Side-chain substitutions in a minibinder against a Bacteroidota Hpt domain

The target is an Hpt domain-containing protein from Bacteroidota.

Target sequence: MKGIPDFSYLNEVSGGDYSIMLEFIQIFKEQLPEFVQQLNEAIENKNYQAVAAIAHKAKSTVSIFGMHEWATLLKQVQLDINQGIIPDNLKQMVVDFEKDGFEIIEEAIKYAEKNK

Starting binder sequence: NREIVVQKAKAYLQVQKVYREKQRELARARGRDPAEAAVLEEELEILSDFIQVGSRRLYNGGDENGFSPEDVQAILRALA

Modelled complex:
Amino acid sequence: MKGIPDFSYLNEVSGGDYSIMLEFIQIFKEQLPEFVQQLNEAIENKNYQAVAAIAHKAKSTVSIFGMHEWATLLKQVQLDINQGIIPDNLKQMVVDFEKDGFEIIEEAIKYAEKNK
Amino acid sequence: NREIVVQKAKAYLQVQKVYREKQRELARARGRDPAEAAVLEEELEILSDFIQVGSRRLYNGGDENGFSPEDVQAILRALA
């Protein structure tokens, strides 16, 4: 996980409501393995337009959860591909994304529990 | 089982509420504060994506718990 978790936007969007925060966290818990599977499949098939599309959707979710460095990185992946540039470390990026994503989910649950 | 659908409906309505608030903020920022407008446009895109996912989960959750789309709409109206 990169830096200190920032859940200010999660709190804003949920209205500070514990049960609503949990629903948003559940959405991310379901999306994360889907993003990982879809990114790996797209990379294996060299379907970089799919990589860019998935990166765009992942950016939206990580933004709600305050993963600002990931939001910046996913935006850059999308921009590079749209300019015909294929980032070098896509497979490693997906490995790191999955690890950091599960870590932030765990931290988000702890955060929501403290606001019960 | 109704409680599960109600929680998803509350989350869906809450994101929509924030989305509408940001739309009003954007309307005021346009032509006056381009930096604020750009931030709000980014936020609206994020929220729009989340609303679409939330809608899918709400109606799928309804179906899984024996609630028709019409039942889900009734729950939404009652909560609104």

Nothing here has been measured: all structures and effects on binding are model predictions.

Design 1. Gln14Tyr, Val15Leu, Ile46Asp and Leu47Gln alter both interface helices of the binder. Gln14 hydrogen-bonds to the backbone of target Val13, Val15 and Leu47 touch that valine, and Ile46 lies against target Ser60, Ser63 and Ile64. Versus the baseline, the starting binder, this design is predicted to bind worse. Tyr14 loses the backbone bond, and Asp46 trades Ile64 for polar contacts, including a salt bridge to target Lys59. These may not repay the lost nonpolar packing.

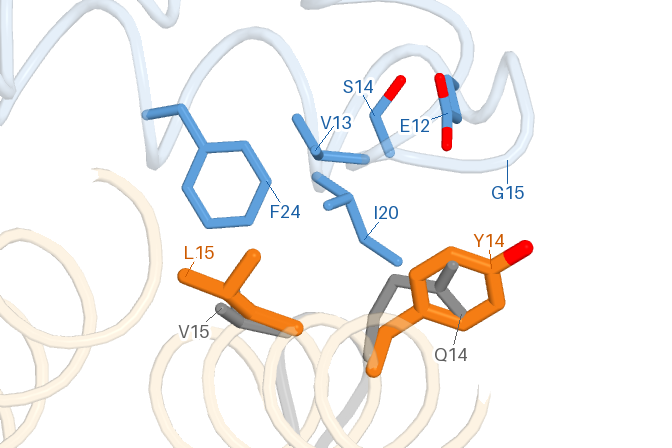
Gln14Tyr and Val15Leu near target Val13, Ser14, Ile20 and Phe24, with old side chains gray, new ones orange and target residues blue. The close-ups each come from a single predicted structure, whose polar contacts are dashed; the discussion ignores those that don't recur across predictions.

Design 2. Ala11Pro, Glu43Gln, Ile46Val and Arg57Met replace, respectively, contacts with target Ile20 and Glu23, with Tyr9, with the Ile64 patch, and with Ile27, Glu23 and Glu30, the last two being salt bridges. If these substitutions are made, binding is likely to be far poorer. The binder sits differently, and none of the new residues holds a contact. Proline may distort the first helix, while methionine cannot pair with acids.

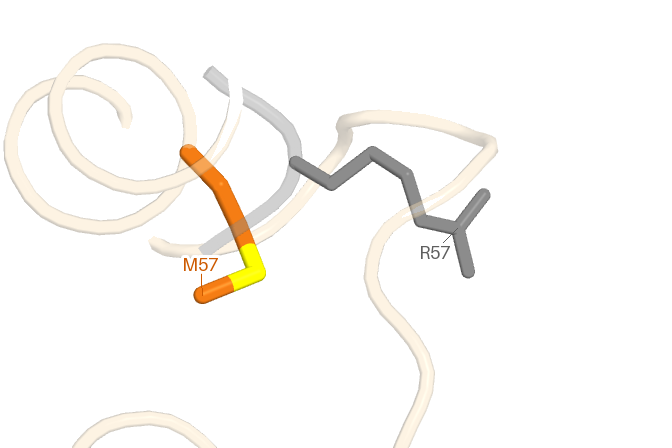
Arg57Met, with the old binder laid onto the new pose and no target residue near enough to draw.

Design 3. Val18Tyr, Ile46Tyr, Leu47Tyr and Val53Gln enlarge two residues on target Val13, one on Ile64 and one that grazes Ile27. As far as predicted binding goes, the set is strongly detrimental. Tyr18 hydrogen-bonds to target Glu12, but the binder shifts, breaking the bonds from its Gln7 to target Ser19 and its Lys22 to target Glu12. The rings are probably too bulky together.

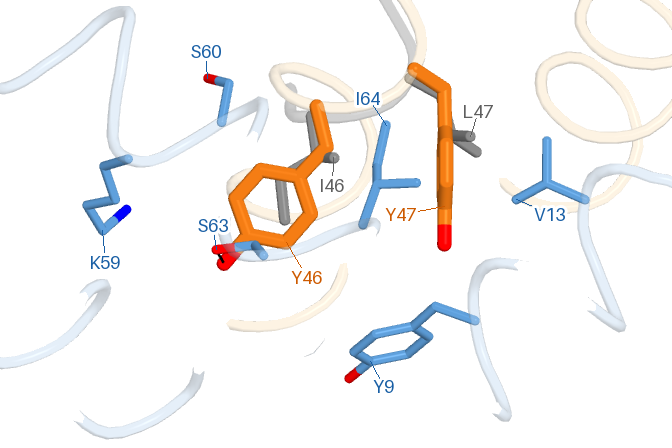
Ile46Tyr and Leu47Tyr near target Tyr9, Val13, Ser60 and Ile64.

Design 4. Val18Gln, Glu43Leu, Ile46Leu and Gly54Glu change residues that touch target Val13, Tyr9, Ile64 and, marginally, Ile27. The interface is likely to be much worse than the baseline's. No reliable binding arrangement emerges, so contacts cannot explain the result, although Glu54 would add negative charge near an acidic target helix.

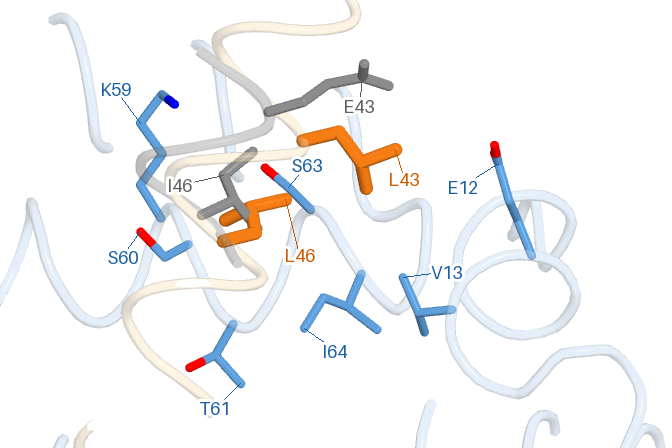
Ile46Leu and Glu43Leu near target Glu12, Val13, Ser60 and Ile64.

Design 5. Gln14Leu and Glu43Ile remove polar groups beside target Val13 and Tyr9, while Val15Tyr and Phe50Trp enlarge two residues resting on target Phe24. Phe50, on the second helix, also touches target Ile27 and Ile64. Following these substitutions, the binder is expected to bind far more weakly. Its placement is uncertain; crowding around Phe24 is one possible cause.

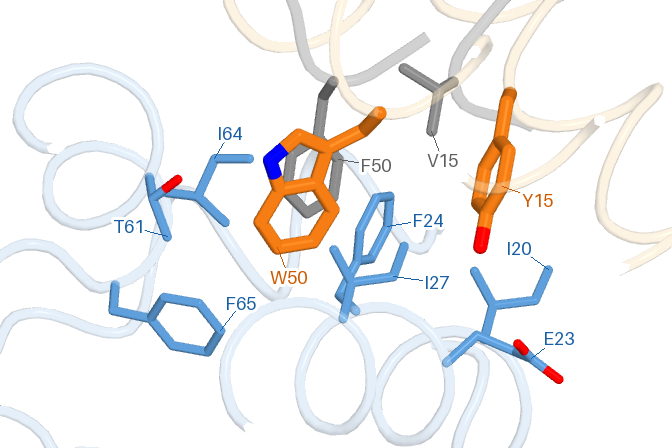
Phe50Trp and Val15Tyr near target Phe24, Ile27 and Ile64.

Design 6. Lys8Arg alters a salt bridge to target Glu23, alongside Val15Tyr and Glu43Ile at the contacts with target Val13, Phe24 and Tyr9. The variant is predicted to bind much less strongly than the baseline. Arg8 keeps the bridge and Ile43 still touches Tyr9, but Tyr15 loses Val13, and binder Ile46 and Asp49 lose some packing on target serines. The tyrosine may wedge the helices out of place.

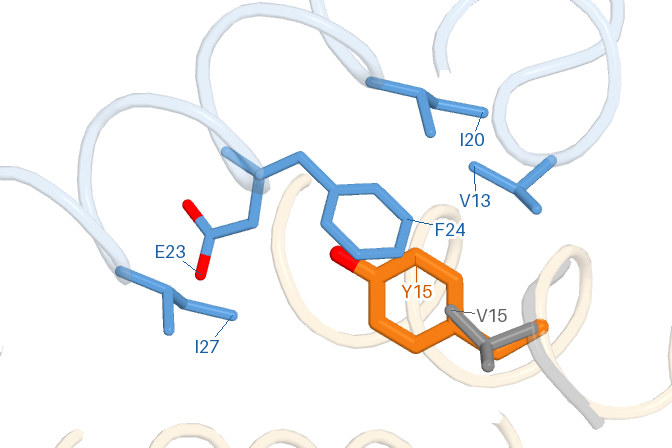
Val15Tyr near target Val13, Ile20 and Phe24.

Design 7. Gln14His, Lys22Asn and Val53Tyr affect the backbone bond to target Val13, the salt bridge to Glu12 and a glancing contact with Ile27 and Gln31. Versus the baseline, the design binds worse in the model. His14 bonds to the backbone of target Val13 and Gly15, and Tyr53 to target Glu30, but Asn22 makes no lasting contact and binder Val15 leaves Val13. Those losses may outweigh the added hydrogen bonds.

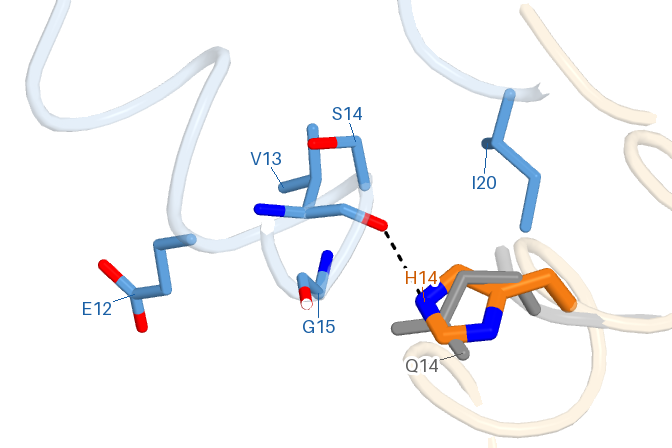
Gln14His near target Val13, Ser14, Gly15 and Ile20.

Design 8. Gln14Arg, Ile46Leu, Phe50Tyr and Arg57Glu change the residues on target Val13, Ile64, Phe24 and the Glu23 and Glu30 pair. If they are made, binding is likely to be poorer. Arg14 and Tyr50 both hydrogen-bond to the target backbone, yet Glu57 now faces the two acids that arginine bridged. Repulsion there is the most plausible cost.

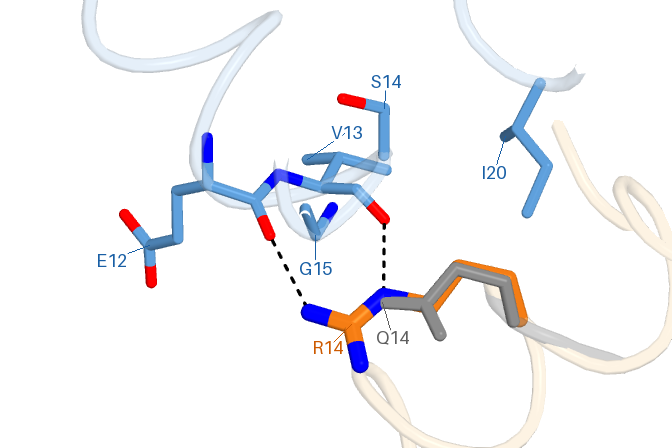
Gln14Arg near target Glu12, Val13, Ser14 and Ile20.

Design 9. Gln7Asp, Lys10Arg and Glu45Asp replace residues that hydrogen-bond to target Ser19, graze Ile20 and hydrogen-bond to His56, respectively. For predicted binding, the combination is beneficial, and it becomes the baseline. Arg10, on the first helix, forms a salt bridge with Asp17 in a target loop, takes over the Ser19 bond and packs against Ile20. Asp45 keeps His56, while Asp7 sits near the like charge of target Glu23. Arginine's long reach and multiple hydrogen-bond donors probably supply the gain, though it is not tested alone.

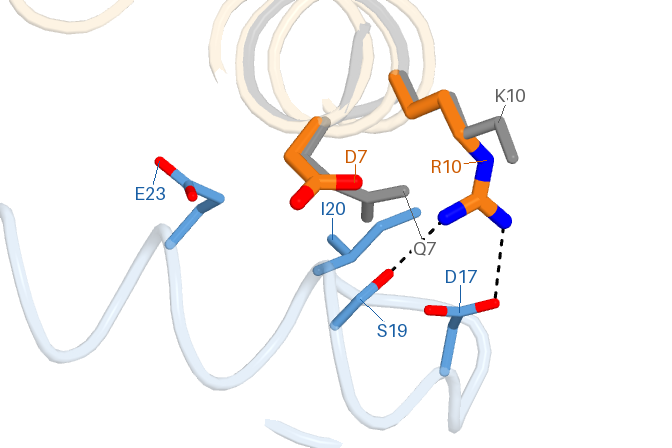
Lys10Arg and Gln7Asp near target Asp17, Ser19, Ile20 and Glu23.

Design 10. Asp7Asn and Lys8Gln neutralize the charges beside target Glu23, while Gln14Leu and Asp49Asn change hydrogen-bond partners of target Val13 and Ser60. The interface is likely to be far worse than that of the new baseline. Both hydrogen bonds vanish, as do the Lys8 salt bridge and the bond from binder Arg10 to target Ser19. Relieving the repulsion at position 7 apparently cannot compensate.

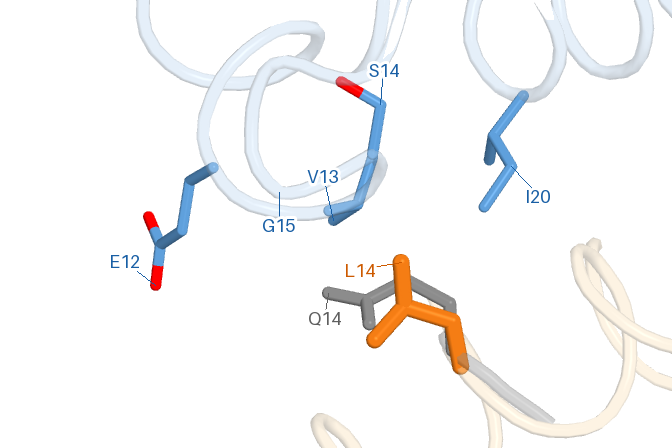
Gln14Leu near target Val13, Ser14 and Ile20.

Design 11. Lys8Leu, Arg10Lys and Phe50Glu replace the salt-bridge partners of target Glu23 and Asp17 and the ring on Phe24, Ile27 and Ile64. Following these changes, the binder is predicted to bind much more weakly. Both bridges disappear, and Glu50 retains only Ile64. Placing a carboxylate against this nonpolar patch is probably costly, because it must shed water.

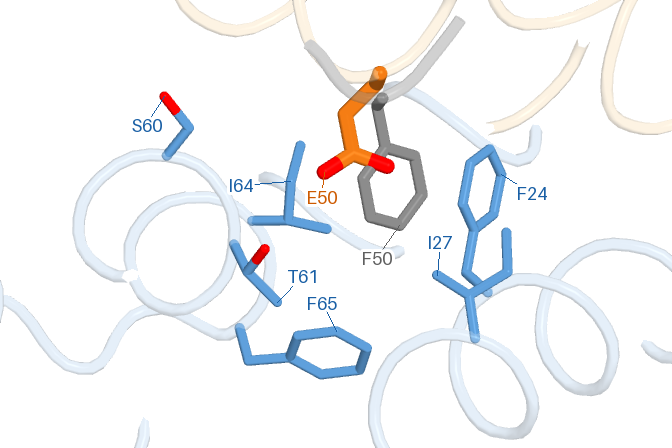
Phe50Glu near target Phe24, Ile27 and Ile64.

Design 12. Lys8Ser, Arg10Val and Arg57His replace the basic residues paired with target Glu23, Asp17 and Glu30, and Ile46Arg puts a charge on the Ile64 patch. The variant is expected to bind far less strongly than the baseline. It has no dependable modelled position, which is consistent with losing the charge pairing along this side of the target.

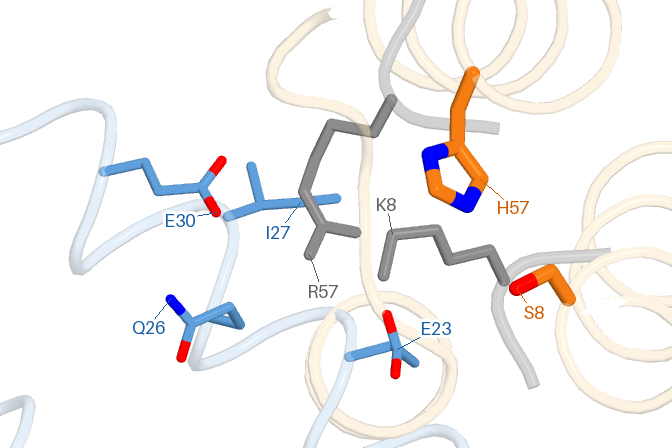
Arg57His and Lys8Ser, laid onto the earlier design's pose, near target Glu23, Gln26, Ile27 and Glu30.

Design 13. Val18Ile and Val53Met enlarge residues on target Val13 and Ile27, and Gly54Arg adds a side chain where there is no stable contact. Against the baseline, predicted binding is far worse. Arg54 gains a salt bridge to target Glu23 and touches Ile27, but Met53 leaves Ile27, and binder Glu43 and Leu47 lose target Tyr9 and Val13. Added bulk may displace the second helix.

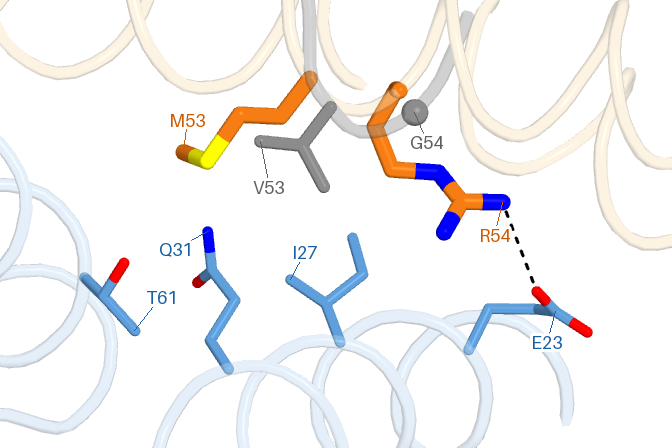
Gly54Arg and Val53Met near target Glu23, Ile27, Gln31 and Thr61.

Design 14. Ala11His and Val15Ile enlarge residues facing target Glu23 and Phe24, while Glu43Thr and Phe50Ala shorten those on Tyr9 and the Phe24 patch. With these substitutions, binding is likely to be much poorer. The model cannot place the binder with confidence. Histidine may crowd a tight site, and alanine would leave the space of the ring empty.

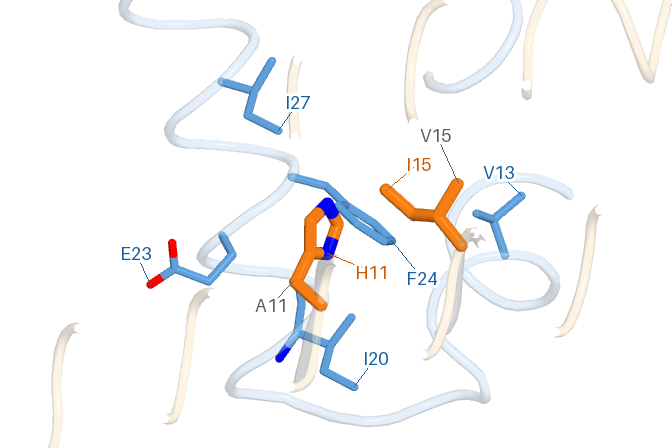
Ala11His and Val15Ile, laid onto the earlier design's pose, near target Ile20, Glu23 and Phe24.

Design 15. Lys8Leu, Phe50Gln and Val53Thr alter contacts with target Glu23, Phe24 and Ile27, while Tyr59Phe changes a residue with no regular target partner. As far as binding goes, the set is predicted to be highly detrimental. Leu8 touches Glu23 without a salt bridge, and Gln50 keeps only target Ile64. Even an uncharged polar group seems a poor replacement for the ring, although the lost bridge may contribute.

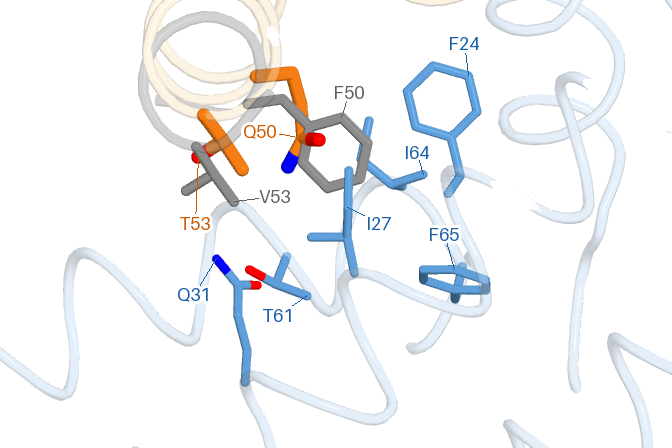
Phe50Gln and Val53Thr near target Phe24, Ile27, Gln31 and Ile64.

Design 16. Val18Tyr and Leu47Arg replace two residues on target Val13, and Phe50Leu replaces the ring spanning Phe24, Ile27 and Ile64. The interface is expected to be much worse than the baseline's. Leu50 reaches only Phe24, and Arg47 merely brushes the target. As in design 3, Tyr18 bonds to target Glu12 while binder Lys22 loses it, suggesting competition for that acid.

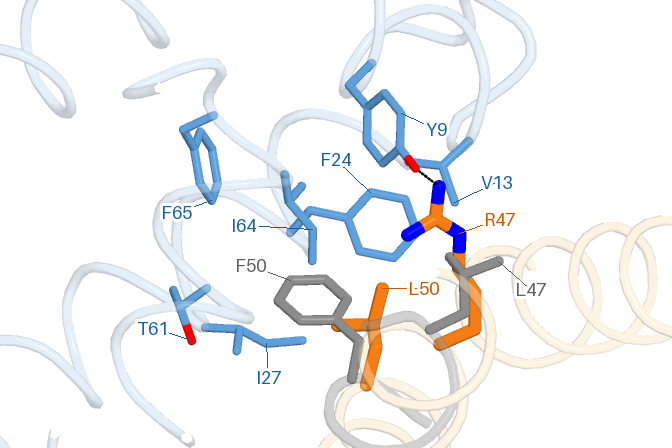
Phe50Leu and Leu47Arg near target Tyr9, Val13, Phe24, Ile27 and Ile64.

Design 17. Asp7Arg reverses the charge beside target Glu23, Arg10Lys changes the partner of target Asp17 and Ser19, and Pro34Glu and Gln52Glu alter positions without stable target contacts. Following these substitutions, the binder is predicted to bind more weakly. Arg7 rests on Ser19 without bridging to Glu23, and Lys10 keeps only target Ile20. This supports the inference that position 10 needs arginine specifically.

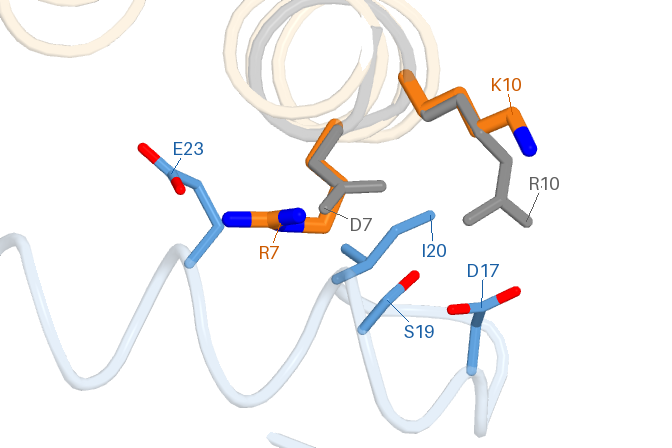
Arg10Lys and Asp7Arg near target Asp17, Ser19, Ile20 and Glu23.

Design 18. Arg10Asn and Glu42Gln neutralize the partners of target Asp17 and Lys59, while Leu47Phe and Phe50Tyr change residues on Val13 and the Phe24 patch. In the model, this variant binds far less strongly than the baseline. Tyr50 preserves its predecessor's contacts and Phe47 adds target Tyr9, but both salt bridges are gone, which is the likelier explanation.

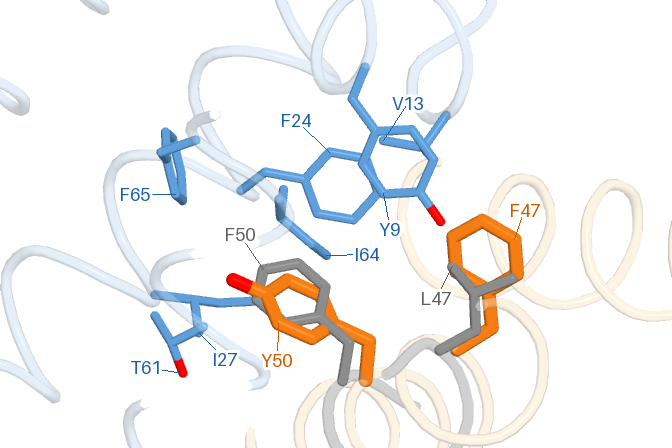
Phe50Tyr and Leu47Phe near target Tyr9, Val13, Phe24, Ile27 and Ile64.

Design 19. Glu25Met, Ile51Ala, Ser55Lys and Ala80Ser change three helical positions and the binder's last residue, none in steady contact with the target. Versus the baseline, the design is predicted to bind better, and it is carried forward. The new residues make no lasting contacts either. Binder Glu43 gains a hydrogen bond to target Tyr9 while approaching the like charge of Glu12, and binder Val53 moves from target Ile27 to Gln31. The helices may settle differently, but the contacts do not clearly explain the gain.

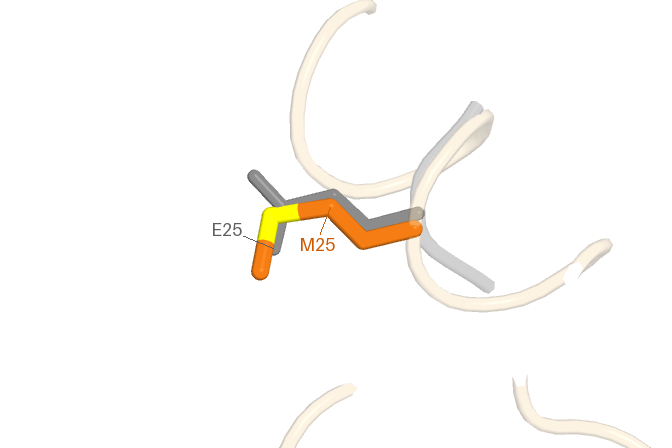
Glu25Met, with no target residue near enough to draw.

Design 19 is the best overall, combining its four substitutions with Gln7Asp, Lys10Arg and Glu45Asp. It has a confidently modelled interface and is predicted to bind far better than the starting binder.

Final binder sequence: NREIVVDKARAYLQVQKVYREKQRMLARARGRDPAEAAVLEEELDILSDFAQVGKRRLYNGGDENGFSPEDVQAILRALS

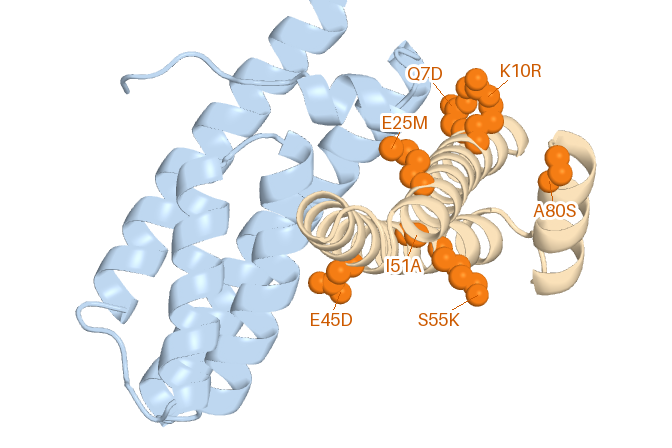
The final complex, with the target pale blue, the binder pale orange and side chains that differ from the start as orange spheres.

The predictions favor a closely fitted nonpolar center, although no substitution is tested alone. Binder Phe50 covers target Phe24, Ile27 and Ile64, with Ile46 beside it. Small or aliphatic side chains suit the neighboring binder positions: Ala11 and Val15 against target Phe24, and Val18 and Leu47 against target Val13.

Around this center, the predictions favor matched polar groups. Binder Arg10 engages target Asp17 and Ser19, Arg57 bridges Glu23 and Glu30, Lys22 pairs with Glu12, and Glu42 pairs with Lys59. Binder Gln14, Glu43, Asp45 and Asp49 hydrogen-bond to the target's Val13 backbone, Tyr9, His56 and Ser60, respectively. The changes to avoid are added bulk at binder positions 11, 15, 18, 46 and 53, smaller or polar residues at position 50, and removal of these salt bridges, even in exchange for new contacts.